The starting design is a nanobody that sits against its target, a YdhG-like domain-containing protein, using all three CDR loops. Every structure and outcome described here is a computed prediction, untested by experiment.

Target sequence: MNEIDQYIQNYTDEVQNLLKQVRNLIRELAPGAEECLTYGIPTFKTHVKTLVHFGAFKKHLGFYATPSGHEAFADELSKYKQGKGSVQFPLNKPLPFDLIRRMVAFRVNENQARAK

Starting nanobody: QLQLVESGGGLVQAGGSMRLSCAASGSISMDVIGWHRQAPGKQRELVAAIFEDATNYDDSVKGRFTISRDNTKNTVYLQMNSLKVEDTAVYYCARSLIVSADDFDYWGQGTQVTVSS

Folding the sequences together gives this model.
Amino acid sequence: MNEIDQYIQNYTDEVQNLLKQVRNLIRELAPGAEECLTYGIPTFKTHVKTLVHFGAFKKHLGFYATPSGHEAFADELSKYKQGKGSVQFPLNKPLPFDLIRRMVAFRVNENQARAK
Amino acid sequence: QLQLVESGGGLVQAGGSMRLSCAASGSISMDVIGWHRQAPGKQRELVAAIFEDATNYDDSVKGRFTISRDNTKNTVYLQMNSLKVEDTAVYYCARSLIVSADDFDYWGQGTQVTVSS
Repeated sequence: MNEIDQYIQNYTDEVQNLLKQVRNLIRELAPGAEECLTYGIPTFKTHVKTLVHFGAFKKHLGFYATPSGHEAFADELSKYKQGKGSVQFPLNKPLPFDLIRRMVAFRVNENQARAK
Repeated sequence: QLQLVESGGGLVQAGGSMRLSCAASGSISMDVIGWHRQAPGKQRELVAAIFEDATNYDDSVKGRFTISRDNTKNTVYLQMNSLKVEDTAVYYCARSLIVSADDFDYWGQGTQVTVSS
């Protein structure tokens, strides 16, 4: 059982299901990524660099795809509460899995390009 | 321009408790806030970090230190219990704008904590 498995177990069944869906989405797009915790939240790394983070909070799922990832999707993210490299997806609404998927794919490509 | 001001340091006997405060001049609710410490002649080390509701601790302080946040006051706290002489250091509050950054980009001036035996 890795650190992300242990993190997920601390939540209600509904939140666990959402966290597992995000994790599985990332695993599909980055099948060799390292999984760990950073600052207490799930983290994926490729090529020794952070790919993305995510975590469940009281009223939202936090998603973190670095400043470049968030900038690349700024128009689609404009309706959500954001920081420079962060966005909050409300838990009382459906998660935008298609958007999350595209952001993760973008970050996979960025990290792959930097490894050359 | 963000400002971070630490307070609450001082002299305390081993086994005692102390609470440090880090007051921010603006909202830090979407930032990583970390307490770091630097003992004389040693490298600065991350002691505890808070990000939204998530917390992380160095193994040397787990169970003794608690980091918390009051967003209405833009303040982060470090409650330090069961203090040891090796906890003696200058404690710095620091901020990172992004979770994936390895470095904190904004630092307070520091507050001295001295634990006497």

Numbering is sequential along each chain, and residues are the nanobody's unless marked as the target's. V32, A49, N56 and F104 gather around target Y39. In CDR2, F51 lies against target I41, F57 and Y64, while E52 rests on target F57 and hydrogen-bonds to target H60 and Y64. M30 in CDR1 covers target K81, Q82, G83 and Q88, and L97 in CDR3 meets target K84. Each mutant is made from, and compared with, the best design so far, called the parent sequence.

With V to Y at position 32, E to Q at 52 and F to T at 104, predicted affinity decreases. The mutant has no reliable pose, so its contacts cannot explain why. Two neighbours of target Y39 change size, and position 52 loses its charge; any of these may contribute.

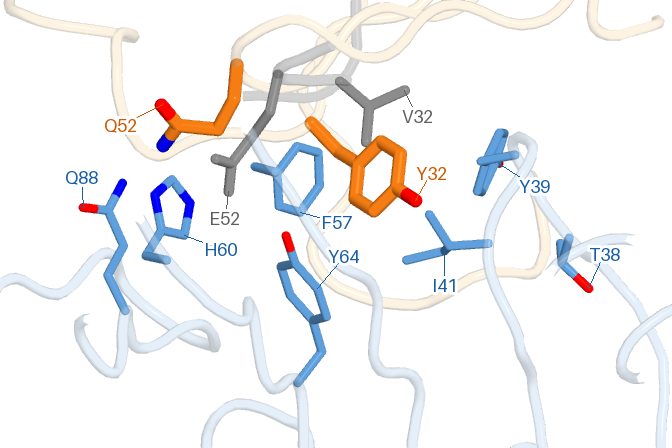
E to Q at 52 and V to Y at 32 near target Y39, F57 and H60, with old side chains gray, new ones orange and target residues blue. Each close-up shows one of several predicted models, with close polar atoms joined by dashes; the description keeps to bonds found in a majority of the models.

For E to Y at position 52, A to D at 54 and N to D at 56, modelling suggests poorer binding. The placement is again uncertain. A bulky ring replaces the hydrogen-bonding glutamate, and two carboxylates arrive near target Y39, where shedding their water could be costly.

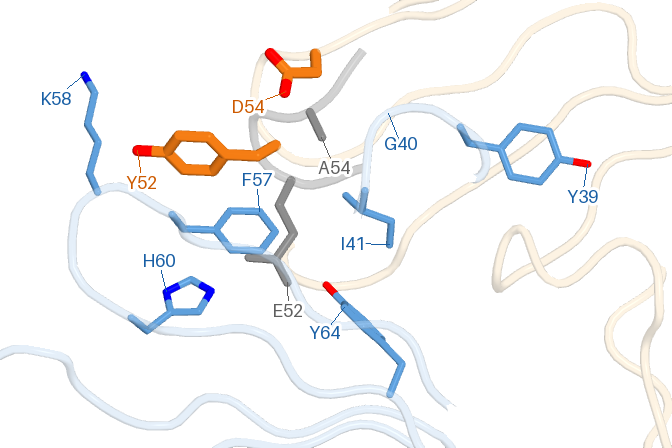
E to Y at 52 and A to D at 54, with target Y39, F57 and H60.

Once F to Y at position 51, E to T at 52 and D to M at 53 are made, the nanobody is expected to grip more loosely. No dependable pose emerges. D53 only grazes target F57 and K58, so likelier causes are the shortened side chain at 52 or the added hydroxyl at 51, beside a largely nonpolar patch.

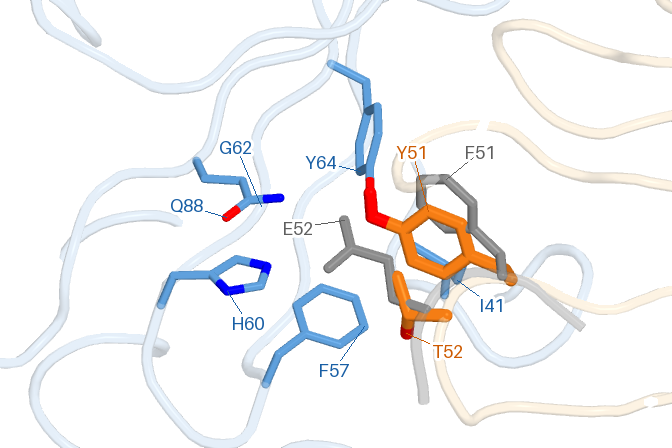
F to Y at 51 and E to T at 52, with target I41, F57, H60 and Y64.

The mutant with F to I at position 51, N to Q at 56 and F to W at 104 shows greatly enhanced predicted binding and becomes the parent sequence. I51 keeps target I41 and Y64 but gives up target F57. Q56, one methylene longer than asparagine, adds a hydrogen bond to the backbone of target Y39, and W104 offers that tyrosine a broader ring. V99 now touches it too. A fuller enclosure of target Y39 plausibly explains the gain, though no single change can be credited.

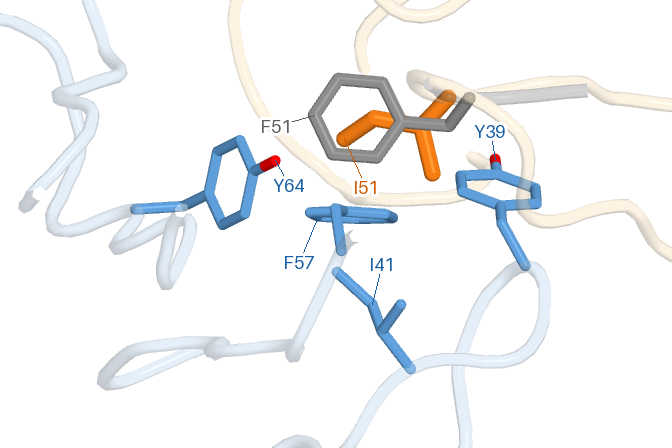
F to I at 51, with target I41, F57 and Y64.

With I to D at position 98, predicted affinity is maintained, and the parent sequence stands. Both side chains lie against target T66 and P67, suggesting that this contact does not require a hydrophobic residue.

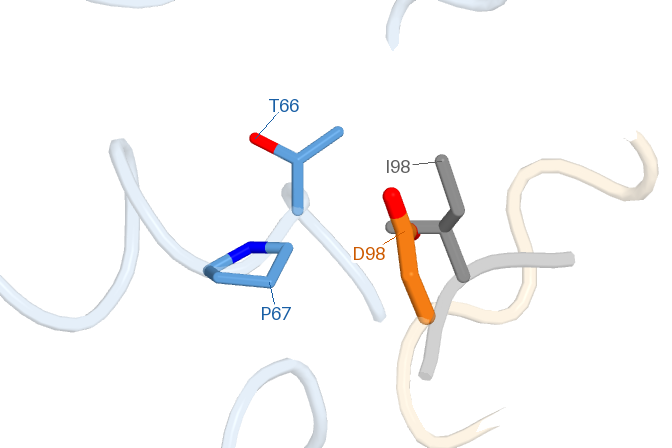
I to D at 98, with target T66 and P67.

Modelling M to L at position 30 suggests essentially unchanged binding, so methionine stays. Leucine retains target Q82 and Q88 but loses target K81 and S86. The longer reach of methionine apparently adds little.

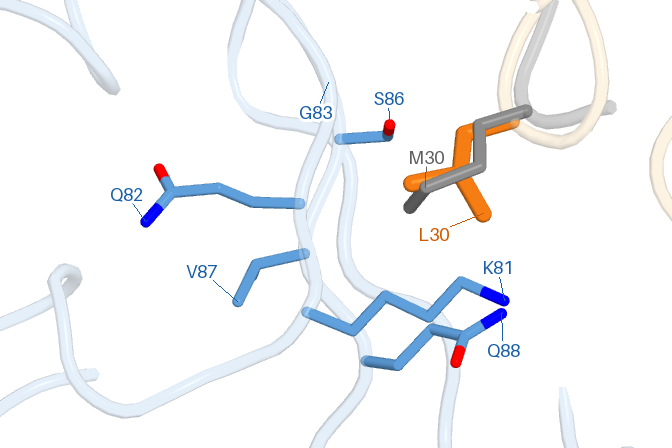
M to L at 30, with target K81, Q82, S86 and Q88.

After I to L at position 51, E to G at 52 and I to V at 98, the expected grip is far looser. L51 keeps the same partners, and V98 holds target P67 while losing target T66. G52 forfeits the hydrogen bonds that E52 makes in this parent, to target H60 and Q88, and scarcely reaches target F57. Removing the glutamate seems the likeliest cause.

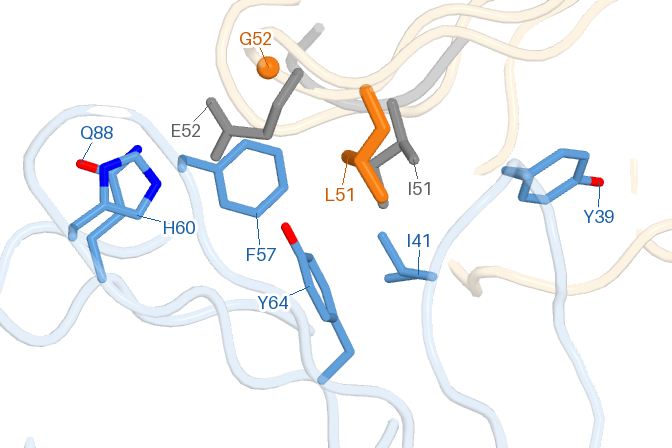
I to L at 51 and E to G at 52, with target I41, F57, H60, Y64 and Q88.

In the mutant with M to G at position 30, E to G at 52 and V to I at 99, predicted binding is sharply diminished. It cannot be placed reliably on the target. The glycines remove two contacting side chains, while isoleucine enlarges a residue nestled among target T38, Y39, I41, H53 and Y64. This mutant alone cannot separate those effects.

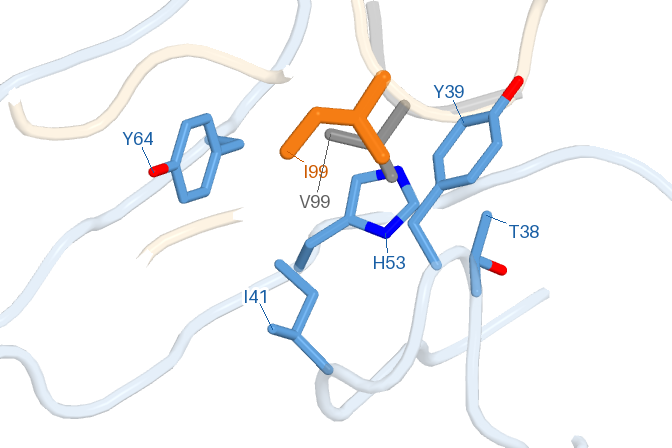
V to I at 99, with target Y39, I41, H53 and Y64.

With M to G at position 30, I to D at 98 and V to I at 99, predicted affinity increases, and all three changes enter the parent sequence. G30 only brushes the target, but neighbouring S29 gains a hydrogen bond to target Q88. D98 keeps target P67. I99 contacts target Y39, I41, H53 and Y64, without valine's contact to target T38 or its backbone hydrogen bond to target H53. E52 also loses its bond to target H60. Better filling at 99 or a more adaptable CDR1 may outweigh these losses. Since the preceding mutant shares G30 and I99, glycine at 52 becomes the main suspect there, although position 98 also differs.

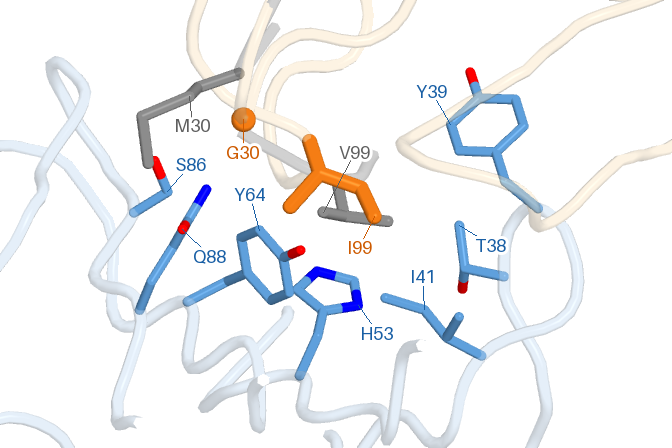
V to I at 99 and M to G at 30, with target Y39, H53, Y64 and Q88.

Modelling S to K at position 96 suggests better binding, and the lysine is carried forward. Serine has no lasting contact with the target, whereas lysine is long enough to hydrogen-bond to target Y39. This appears to more than repay the loss of a hydrogen bond between S100 and target H53.

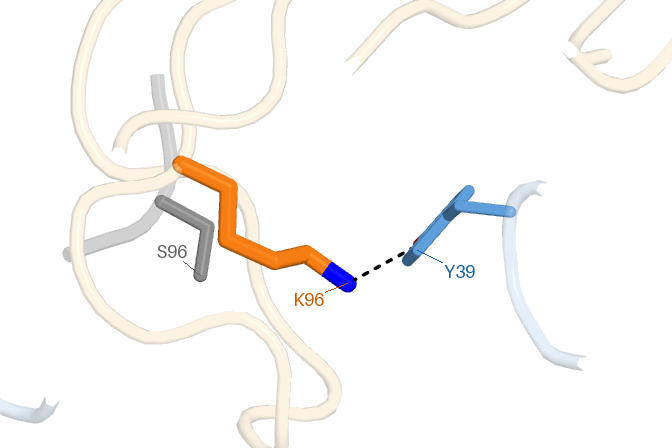
S to K at 96, with target Y39.

Once V to T at position 32, E to A at 52 and D to G at 98 are made, the nanobody is predicted to hold far more loosely. Its pose is unresolved. Threonine brings polarity to a contact with target Y39, alanine is probably too short to span target F57 and H60, and glycine may slacken CDR3 beside target P67.

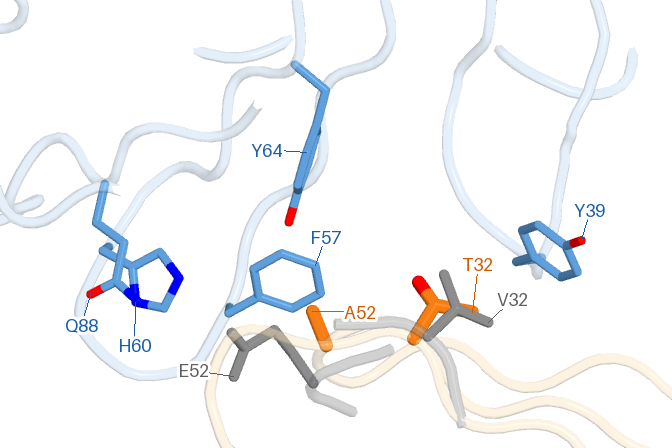
E to A at 52 and V to T at 32, laid onto the parent's pose, with target Y39, F57 and H60.

The mutant with E to G at position 52, I to P at 99 and W to F at 104 has greatly diminished predicted binding. G52 loses target H60 and nearly all contact with target F57, and F104 only skims target Y39. P99 loses target I41, which I51 picks up. Thinner packing at three sites probably accounts for the decline.

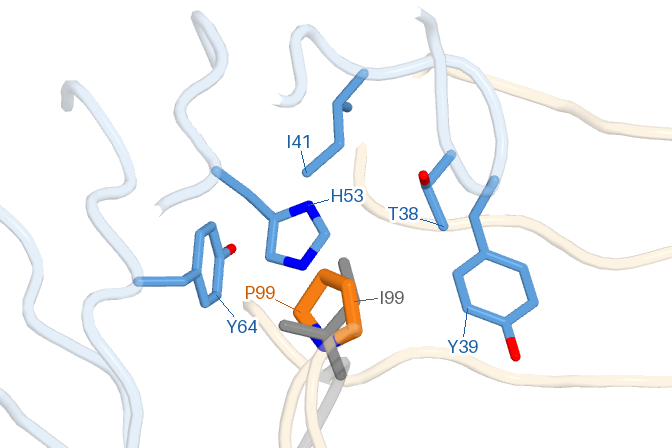
I to P at 99, with target Y39, I41, H53 and Y64.

With D to E at position 98, I to Q at 99 and S to N at 100, computed affinity falls steeply. Q99 leaves the aromatic cluster that isoleucine occupies, and all three new residues make only glancing contacts. I51 gains target I41, but S29 loses its bond to target Q88. A polar amide seems a poor substitute for hydrocarbon at 99, though its neighbours may share the blame.

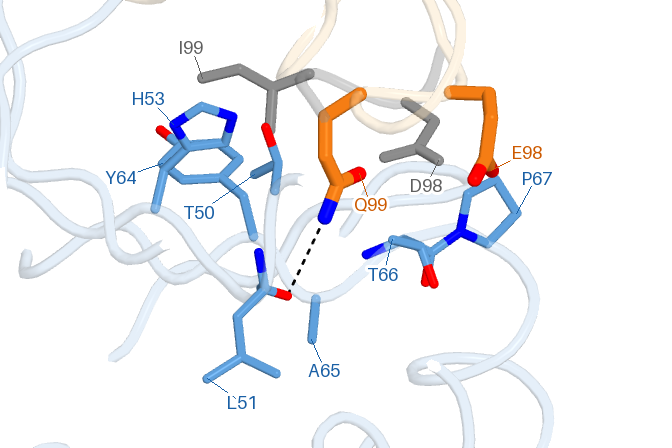
I to Q at 99 and D to E at 98, with the parent laid onto the new pose near target T50, T66 and P67.

For Q to I at position 56, I to S at 99 and S to Q at 100, modelling suggests much poorer binding. No trustworthy pose is found. The isoleucine side chain cannot hydrogen-bond to the backbone of target Y39, serine would underfill the site at 99, and glutamine needs more room beside target T50.

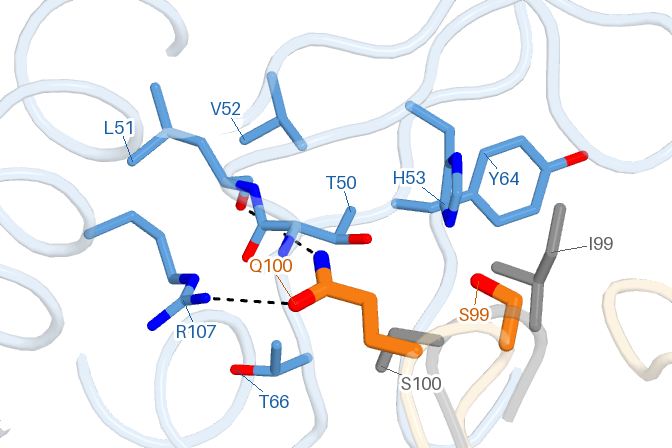
S to Q at 100 and I to S at 99, with target T50, H53 and Y64.

After T to Q at position 55, the nanobody is expected to grip about as tightly as the parent sequence, which is kept. Either residue merely skirts target Y39 and G40, consistent with a peripheral position.

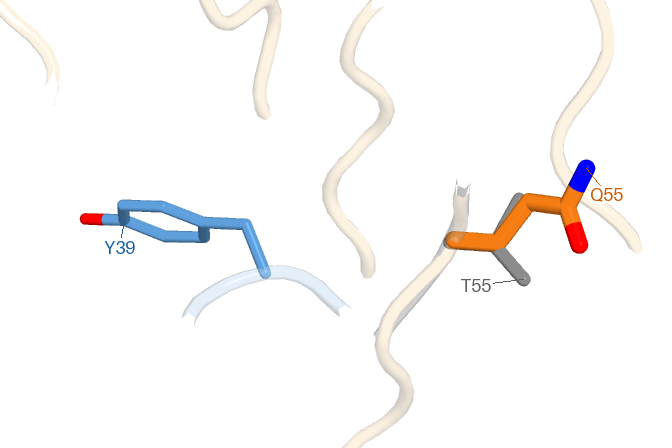
T to Q at 55, with target Y39.

In the mutant with S to H at position 29, A to Q at 54 and I to H at 99, predicted binding is strongly diminished. H29 preserves the bond to target Q88 and adds target K81, while Q54 settles against target G40. H99 keeps target H53 and Y64 but loses target Y39 and I41. The lost packing points to position 99, although the change is not isolated.

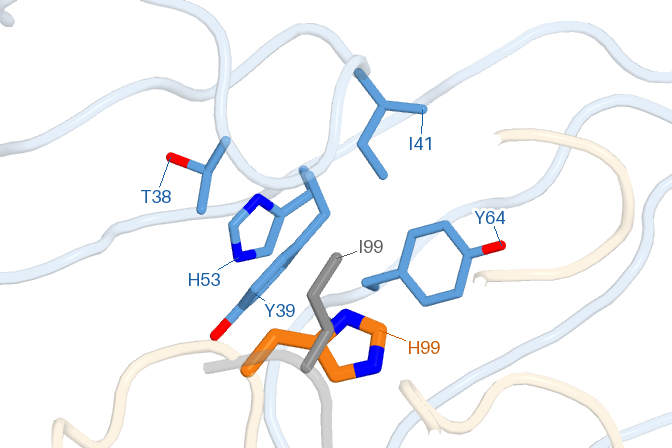
I to H at 99, with target Y39, I41, H53 and Y64.

The best design overall carries G30, I51, Q56, K96, D98, I99 and W104. Its interface is modelled with confidence, and it is predicted to bind far better than the starting nanobody.

Final sequence: QLQLVESGGGLVQAGGSMRLSCAASGSISGDVIGWHRQAPGKQRELVAAIIEDATQYDDSVKGRFTISRDNTKNTVYLQMNSLKVEDTAVYYCARKLDISADDWDYWGQGTQVTVSS

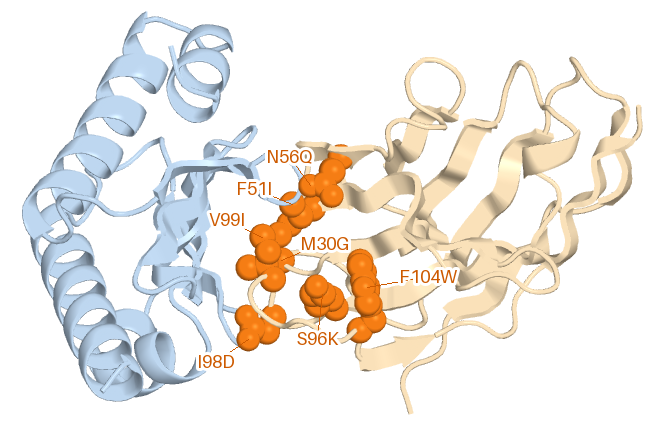
The whole final complex, with the target pale blue, the nanobody pale orange and side chains that differ from the start as orange spheres.

The predictions favor a binder that surrounds target Y39 with both packing and hydrogen bonds. V32, A49, I99 and the broad ring of W104 supply the nonpolar surface, while the long polar side chains of Q56 and K96 supply the bonds. Of the retained changes, only lysine at 96 is shown to help the prediction on its own. Branched aliphatic residues suit positions 51 and 99 beside target Y64, and glutamate suits position 52 against target F57 and H60. S29 adds a hydrogen bond to target Q88, while positions 30, 55 and 98 allow some latitude.

The predictions disfavor replacing E52, or putting proline or a polar residue at 99. Every such mutant fares worse, though always in the company of other changes.